The target is a barstar (barnase inhibitor) domain-containing protein from an unclassified Butyrivibrio.

Target sequence: MTVISTIQRTTTRALNYCMSHEDQTMGQVFYIDLTGISSKEELQALLTKELPLPDYYGSNLDALYDVLTEQGEGWNLIFYNVTKITVDMENYLTKLQKMCKNAANECDNLQIRFFP

Starting nanobody binder, numbered sequentially along the chain: EVQLLESGGGLVQPGGSLRLSCAASGRTDDILSMAWFRQAPGKERELVSEIFARGLTRYADSVKGRFTISRDNSKNTLYLQMNSLKPEDTAVYYCNANADENYEDVNYWGQGTLVTVSS

A model of the two together, with the target as the first chain:
Amino acid sequence: MTVISTIQRTTTRALNYCMSHEDQTMGQVFYIDLTGISSKEELQALLTKELPLPDYYGSNLDALYDVLTEQGEGWNLIFYNVTKITVDMENYLTKLQKMCKNAANECDNLQIRFFP
Amino acid sequence: EVQLLESGGGLVQPGGSLRLSCAASGRTDDILSMAWFRQAPGKERELVSEIFARGLTRYADSVKGRFTISRDNSKNTLYLQMNSLKPEDTAVYYCNANADENYEDVNYWGQGTLVTVSS
Repeated sequence: MTVISTIQRTTTRALNYCMSHEDQTMGQVFYIDLTGISSKEELQALLTKELPLPDYYGSNLDALYDVLTEQGEGWNLIFYNVTKITVDMENYLTKLQKMCKNAANECDNLQIRFFP
Repeated sequence: EVQLLESGGGLVQPGGSLRLSCAASGRTDDILSMAWFRQAPGKERELVSEIFARGLTRYADSVKGRFTISRDNSKNTLYLQMNSLKPEDTAVYYCNANADENYEDVNYWGQGTLVTVSS
């Protein structure tokens, strides 16, 4: 994947926008089962298992945003069993959803959906 | 910054009712959840009830069926309806807001309001 885009040279520090350089590559669907997730560590481990995250991945929401917007062109993420996450994770789930909405708004060819 | 102002505490007889209010102001758009905690003399502060942005609620076992948490988003106000009060509910009640600030959790606390349940 090449980190080059005319969009990257627009003004503003919109450094987190999606690069569509390889939009002709395989669309990939990733299924992420949230059943029983009870900690940030469990969620991040699940993400590392289900997504092709880089070796330097920092295991936090900022790092995930960067990966999604820099490497996520063509990805379709399906988070499901959202209602089966433990209540202690409710606020983190809300932050995750907000981050995913922001990332998808930056990228025409990135889709992220959450299902009960 | 979020500012929280509690009201509604007081003295009440066992079996009575009180309604606590907590007005939130400031940057309320980033609030992830709001909660009531309480602290009795000599005890640690404990969660009483929480309401999340998506509407889910939870309660401490000791108050289930007697207390109801709710919010009015148009007024940015959190409520706790306390029914069937018992002497063991005597405590200072604190409003809490957990907010998302740059993907970090930040907790804001009110000053507390005293609830005394006594004959």

All structures and binding outcomes here are computed predictions, not measurements.

Problem: Is the F52Y, R58H variant going to bind the target worse than the starting design?

Solution: Yes, it is predicted to bind worse. In the binder's CDR2 loop, Tyr52 keeps the phenylalanine's contacts with target Val87, Glu90 and Asn91, and Arg54 gains one with target Leu93. His58, however, loses the arginine's packing on target Val87 and salt bridge to Asp88. That seems the likelier cost, though the changes are not separated. The starting design remains the current lead.

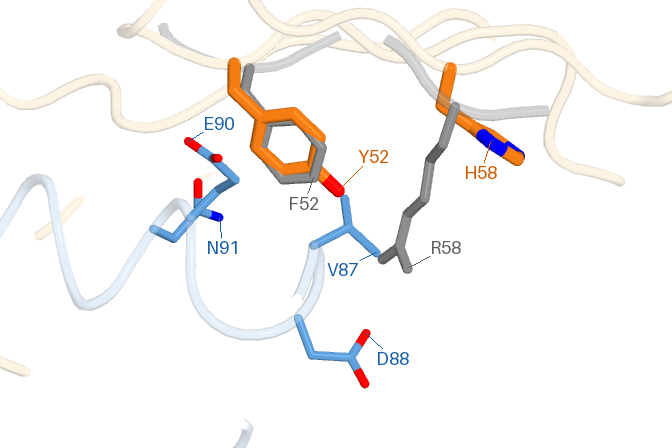
F52Y and R58H beside target Val87, Asp88, Glu90 and Asn91, with old side chains gray, new ones orange and target residues blue. Throughout, dashed lines are the polar contacts of just the one model drawn; a bond that most other predictions lack is treated as absent in the text.

Problem: Do Y103I and D105Y make this nanobody a weaker binder?

Solution: Yes, a far weaker one in the prediction. In the current lead's CDR3, Tyr103 touches target Asp62 and Met99 and forms a backbone hydrogen bond with Lys95, whose charge pairs with binder Asp105. The variant cannot be placed reliably, perhaps because both ring and charge are gone from those positions.

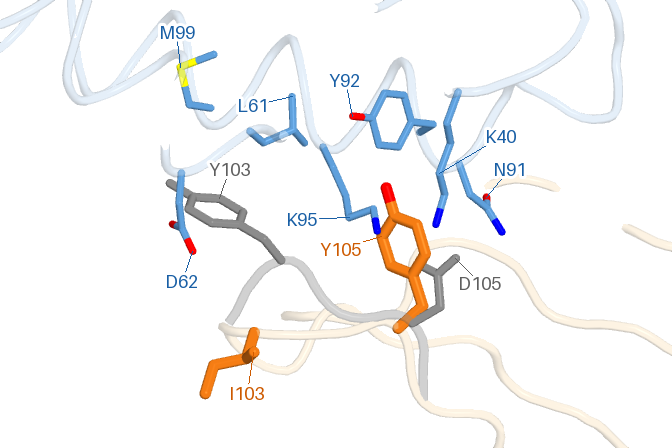
Y103I and D105Y laid onto the earlier pose, near target Asp62, Lys95 and Met99.

Problem: With F52M in the binder, would the complex be more or less stable?

Solution: Much less stable, as modelled, with no trustworthy binding arrangement. Flexible methionine may be a poor substitute for the flat ring that rests against target Val87, Glu90 and Asn91.

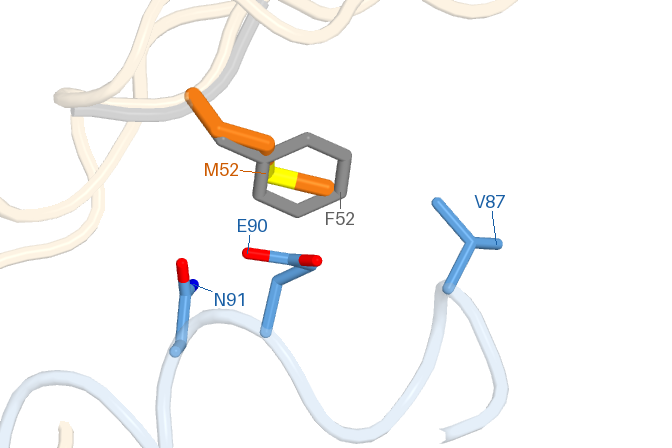
F52M beside target Val87, Glu90 and Asn91.

Problem: Is S33D harmful or helpful to the complex?

Solution: It is predicted to be harmful. In CDR1, Asp33 keeps serine's hydrogen bond to target Asn91 and adds packing there, while binder Arg54 reaches target Leu93. But binder Tyr103 loses its backbone hydrogen bond with target Lys95, suggesting that the larger, charged residue disturbs the fit.

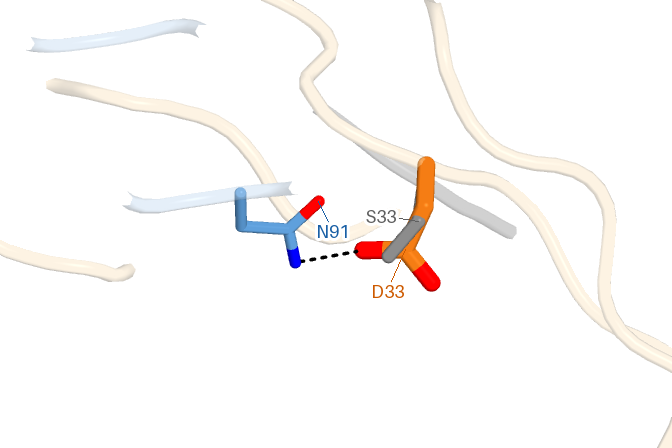
S33D beside target Asn91.

Problem: Would you rate R54W with Y103G as positive, negative or null for affinity?

Solution: Strongly negative in the prediction, which finds no dependable pose. Tryptophan cannot reproduce Arg54's salt bridge to target Glu90, and glycine has no side chain to lay against target Asp62 and Met99. Either loss could matter.

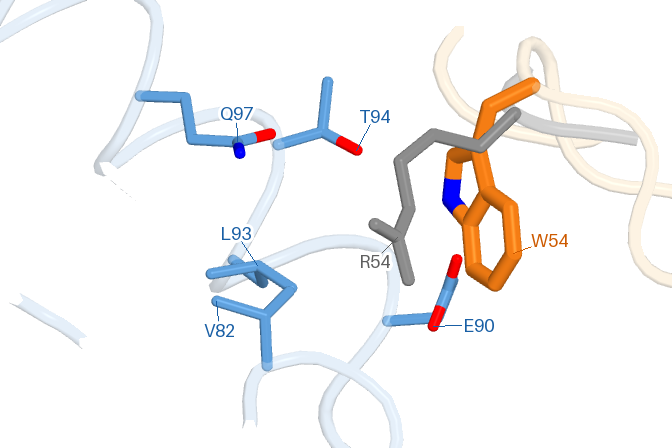
R54W laid onto the earlier pose, near target Val82, Glu90 and Leu93.

Problem: Is the R54F, Y103G variant going to bind worse?

Solution: Yes, predicted binding is far worse, and its placement is again uncertain. The same salt bridge and tyrosine ring are removed. Sharing Y103G with the previous step makes glycine a suspect, but neither step isolates it.

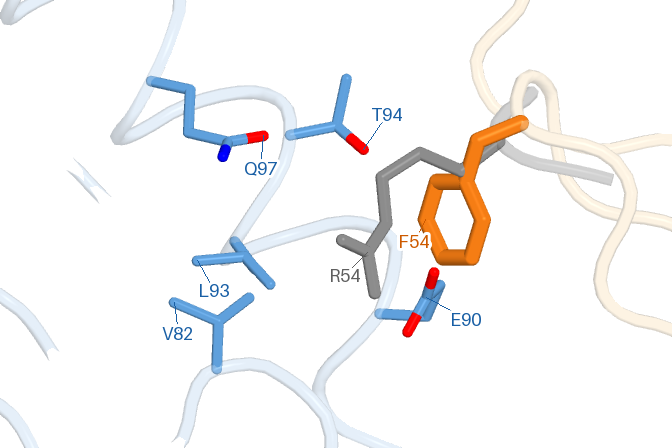
R54F laid onto the earlier pose, near target Val82, Glu90 and Leu93.

Problem: Does L56R weaken binding?

Solution: No, it is predicted to strengthen it. Leucine touches only target Val87. Arginine keeps that contact, lies along target Glu90 in a salt bridge and hydrogen-bonds to the backbone of Ile85, so length and positive charge appear to suit this spot. Elsewhere, binder Arg54 gains target Leu93 and binder Tyr103 loses target Met99. This variant becomes the current lead.

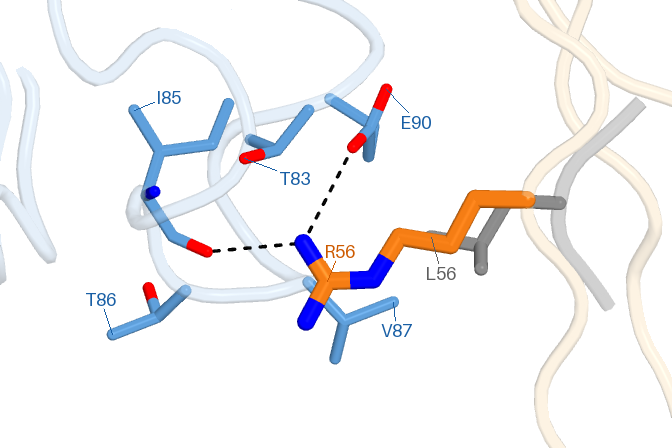
L56R beside target Ile85, Val87 and Glu90.

Problem: If D100T went into the current lead, would the complex be more or less stable?

Solution: About equally stable, as computed. Binder Asp100 rests against target Lys95, whereas threonine only grazes it, suggesting that the aspartate contributes little. The change is not kept.

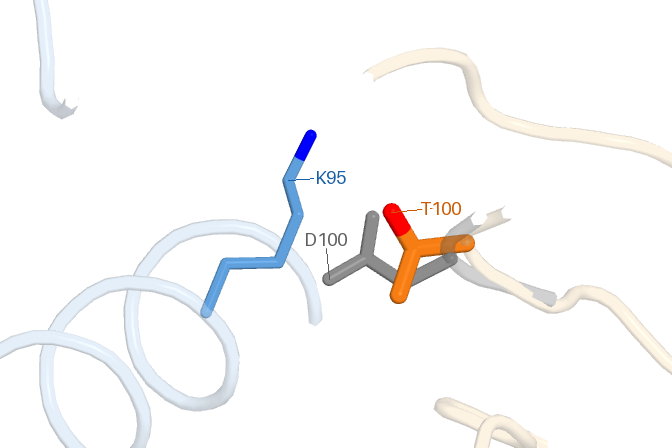
D100T beside target Lys95.

Problem: Are D100W and Y103W together harmful or helpful?

Solution: Helpful, the prediction says. Trp100 extends from target Lys95 to Leu61 and Lys98. Where Tyr103 meets only target Asp62, Trp103 also covers Leu61, Tyr65 and Met99. The broad rings plausibly bury more nonpolar surface, including the lysines' carbon chains, though neither earns the credit alone. At target Lys98, binder Asp29 gains a backbone hydrogen bond while binder Asp30 loses a salt bridge. Both changes join the current lead.

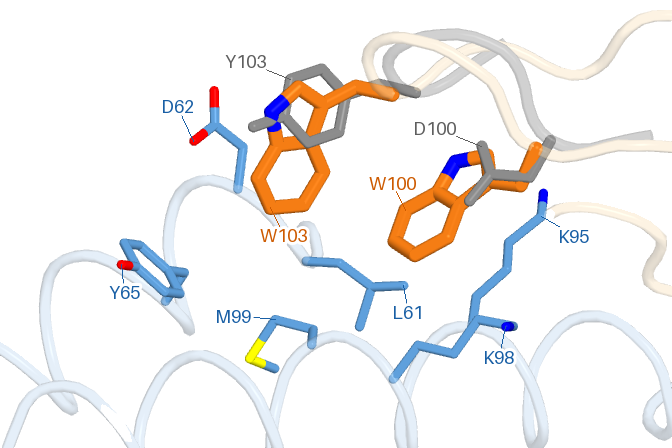
D100W and Y103W among target Leu61, Asp62, Tyr65, Lys95, Lys98 and Met99.

Problem: Is S33K with F52Y positive, negative or null for affinity?

Solution: The expected effect is negative. Binder Tyr52 preserves the ring's contacts, but Lys33 loses serine's hydrogen bond and scarcely meets target Asn91. Lysine may be too long here, although a cost from tyrosine cannot be excluded.

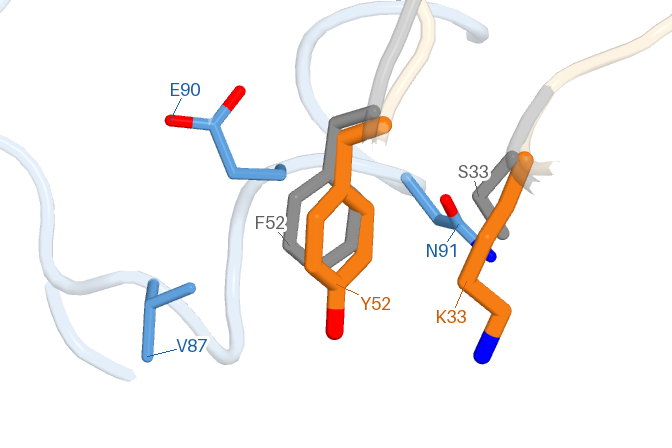
S33K and F52Y beside target Val87, Glu90 and Asn91.

Problem: Will the D29N, S33T variant bind worse?

Solution: Yes, it is modelled as worse. Binder Asn29 loses the backbone hydrogen bond with target Lys98 and hardly touches it, while Thr33 still bonds to target Asn91. The lost bond or threonine's extra methyl group could be responsible.

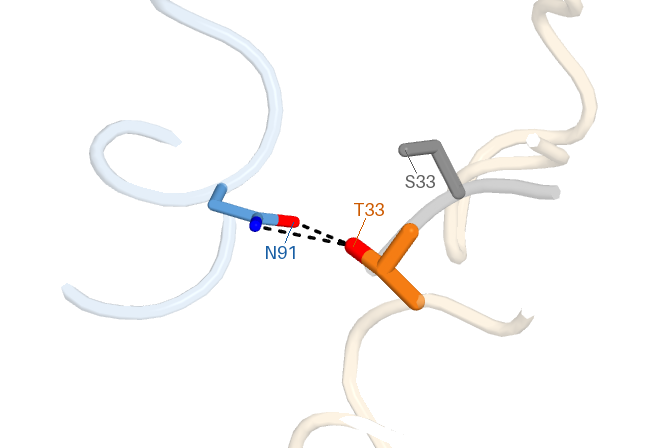
S33T beside target Asn91.

Problem: Do A53P and R54F make a weaker binder?

Solution: No, a stronger one by prediction. Binder Ala53 only brushes target Thr94, whereas proline sits against Glu90, Asn91 and Thr94. Binder Phe54 gives up the salt bridge but nestles among target Val82, Ile85, Glu90 and Leu93, a largely hydrophobic patch, and makes a backbone hydrogen bond with Glu90. Binder Arg56 still pairs with that glutamate, which may make the trade affordable.

Binder Ser33 adds a backbone hydrogen bond with target Asn91, while binder Phe52 and Arg58 lose packing on target Asn91 and Val87, respectively. Both changes enter the current lead. R54F's earlier poor showing may therefore reflect the residues accompanying it.

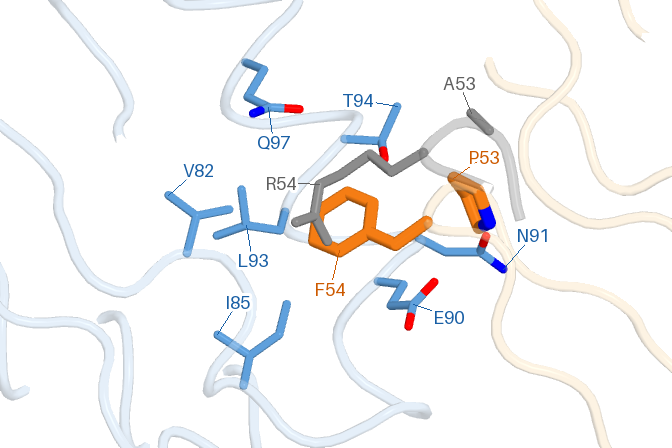
A53P and R54F among target Val82, Ile85, Glu90, Asn91, Leu93 and Thr94.

Problem: With L32N and R56Y, would the complex be more or less stable?

Solution: Far less stable in the model, which cannot settle on a pose. Polar asparagine replaces a leucine lying against target Asn91, Thr94 and Lys95, and tyrosine lacks the charge that pairs with target Glu90. Both could contribute.

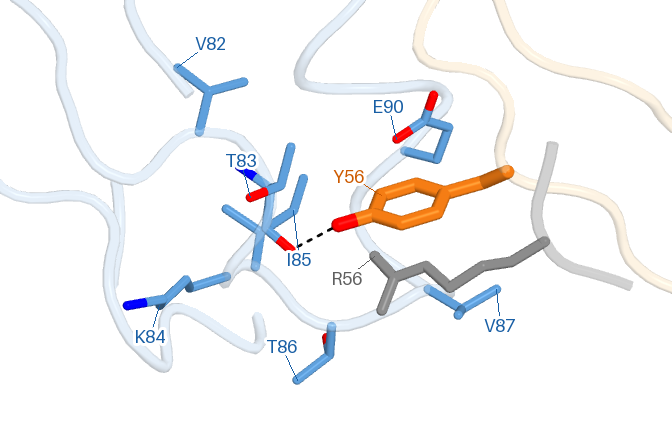
R56Y beside target Ile85, Val87 and Glu90.

Problem: Do P53S and W100F harm or help the complex?

Solution: They are predicted to harm it greatly, leaving its geometry uncertain. Serine may loosen a loop that proline holds against the target helix, and phenylalanine may not span target Leu61, Lys95 and Lys98 as tryptophan does.

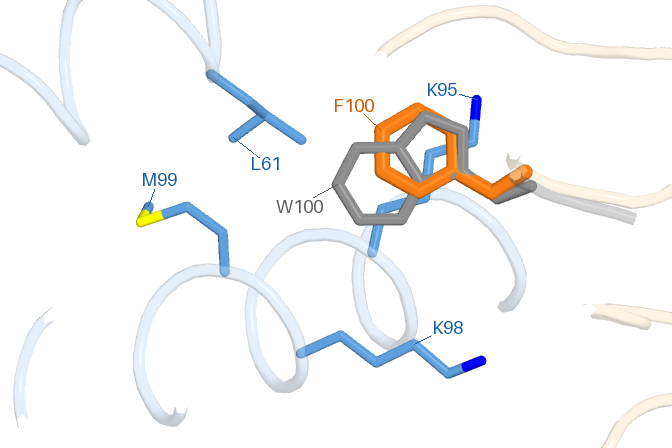
W100F beside target Leu61, Lys95 and Lys98.

Problem: How would you rate F52L for affinity: positive, negative or null?

Solution: Negative, as computed. Leucine still touches target Val87 and Glu90, but binder Ser33 loses its backbone hydrogen bond with target Asn91. The ring's shape may help seat neighboring parts of the binder.

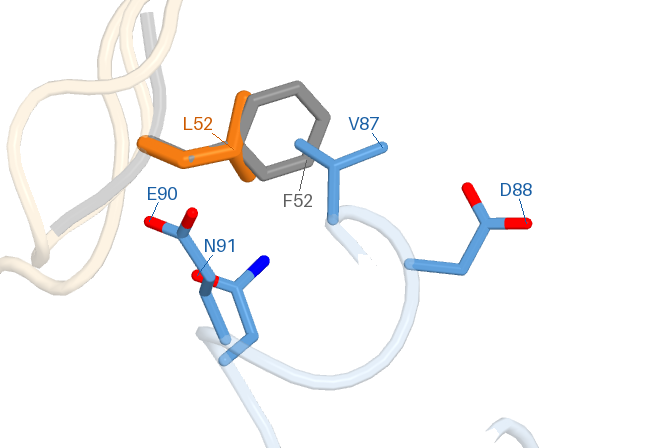
F52L beside target Val87, Glu90 and Asn91.

Problem: Is the F54Y, R56S variant going to bind worse?

Solution: Yes, it is expected to. Binder Tyr54 retains the phenylalanine's contacts. Ser56 touches target Val87 and hydrogen-bonds to Glu90, but loses the salt bridge and the bond to Ile85's backbone, making it the likelier cause.

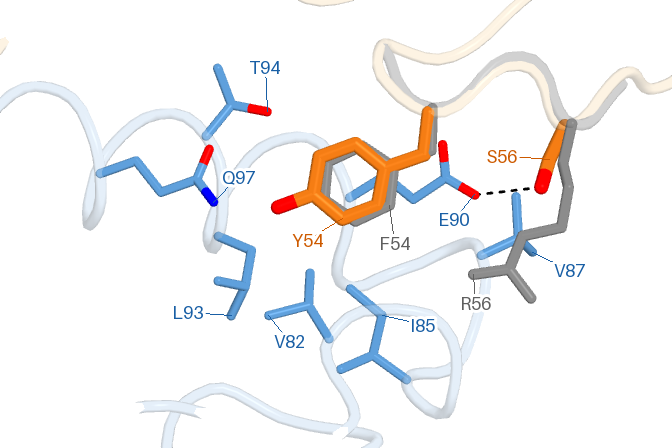
F54Y and R56S among target Val82, Ile85, Val87, Glu90 and Leu93.

Problem: Does F52D make the nanobody a weaker binder?

Solution: Yes, much weaker in the prediction, with no reliable placement. Aspartate removes the ring from target Val87 and would put a negative charge near target Glu90, probably adding repulsion to lost packing.

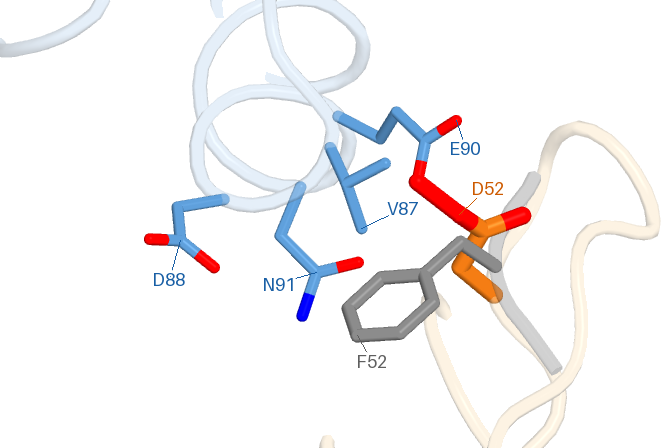
F52D beside target Val87, Asp88 and Glu90.

Problem: If R56P and R58N went in, would the complex be more or less stable?

Solution: Its predicted stability falls sharply, and no convincing pose emerges. The arginines that pair with target Glu90 and Asp88 are both removed, a plausible cause, and proline may also distort CDR2.

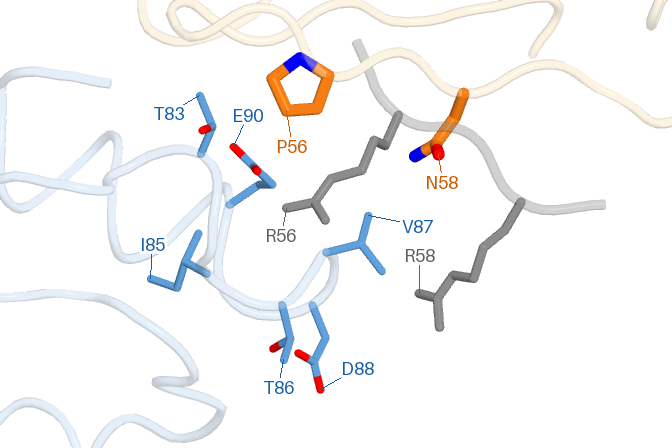
R56P and R58N beside target Ile85, Val87, Asp88 and Glu90.

Problem: Is F52L with R56K harmful or helpful?

Solution: Very harmful, as modelled. Binder Leu52 touches only target Glu90. Lys56 touches only target Val87, losing arginine's salt bridge and hydrogen bond, and binder Ser33 no longer bonds to target Asn91. The drop exceeds that of F52L alone, suggesting that positive charge is not enough at position 56.

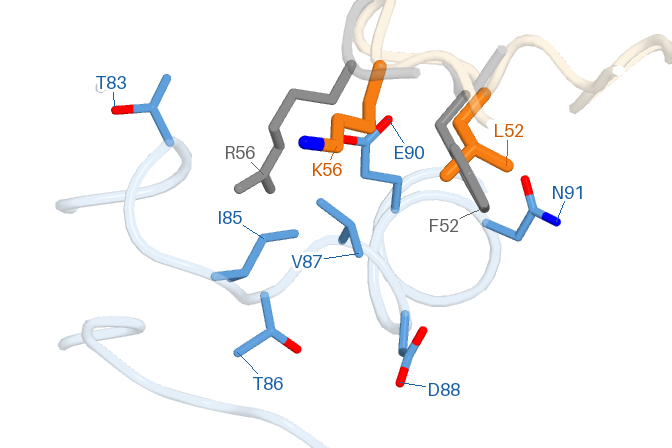
F52L and R56K beside target Ile85, Val87, Glu90 and Asn91.

The best design overall carries A53P, R54F, L56R, D100W and Y103W. It is predicted to bind far better than the starting nanobody, with a confidently modelled interface.

Final sequence: EVQLLESGGGLVQPGGSLRLSCAASGRTDDILSMAWFRQAPGKERELVSEIFPFGRTRYADSVKGRFTISRDNSKNTLYLQMNSLKPEDTAVYYCNANAWENWEDVNYWGQGTLVTVSS

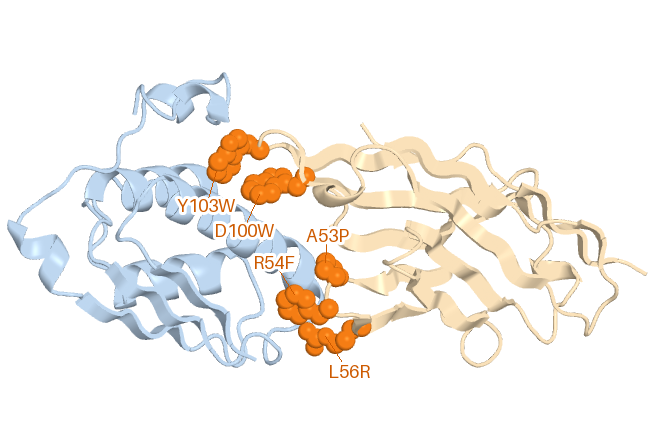
The whole final complex, with the target pale blue, the binder pale orange and side chains that differ from the start as orange spheres.

The predictions favor a binder that covers the target's helical surface from Val87 to Met99 and the nonpolar patches beside it. In CDR2, that means phenylalanine at 52 against target Val87, and Pro53 together with Phe54, whose ring reaches target Val82, Ile85 and Leu93. Arginines at 56 and 58 meet target Glu90 and Asp88. In CDR3, the favored pair is Trp100 and Trp103 around target Leu61, with Asp105 opposite target Lys95. In CDR1, Leu32 supplies packing, small Ser33 bonds to target Asn91, and Asp29 makes a backbone bond with target Lys98.

The predictions disfavor nonaromatic replacements at binder position 52 and larger or charged ones at 33. They also argue against replacing Arg56 or Arg58, or shrinking the rings at 100 and 103, though that evidence comes from paired changes and is less certain for any single position.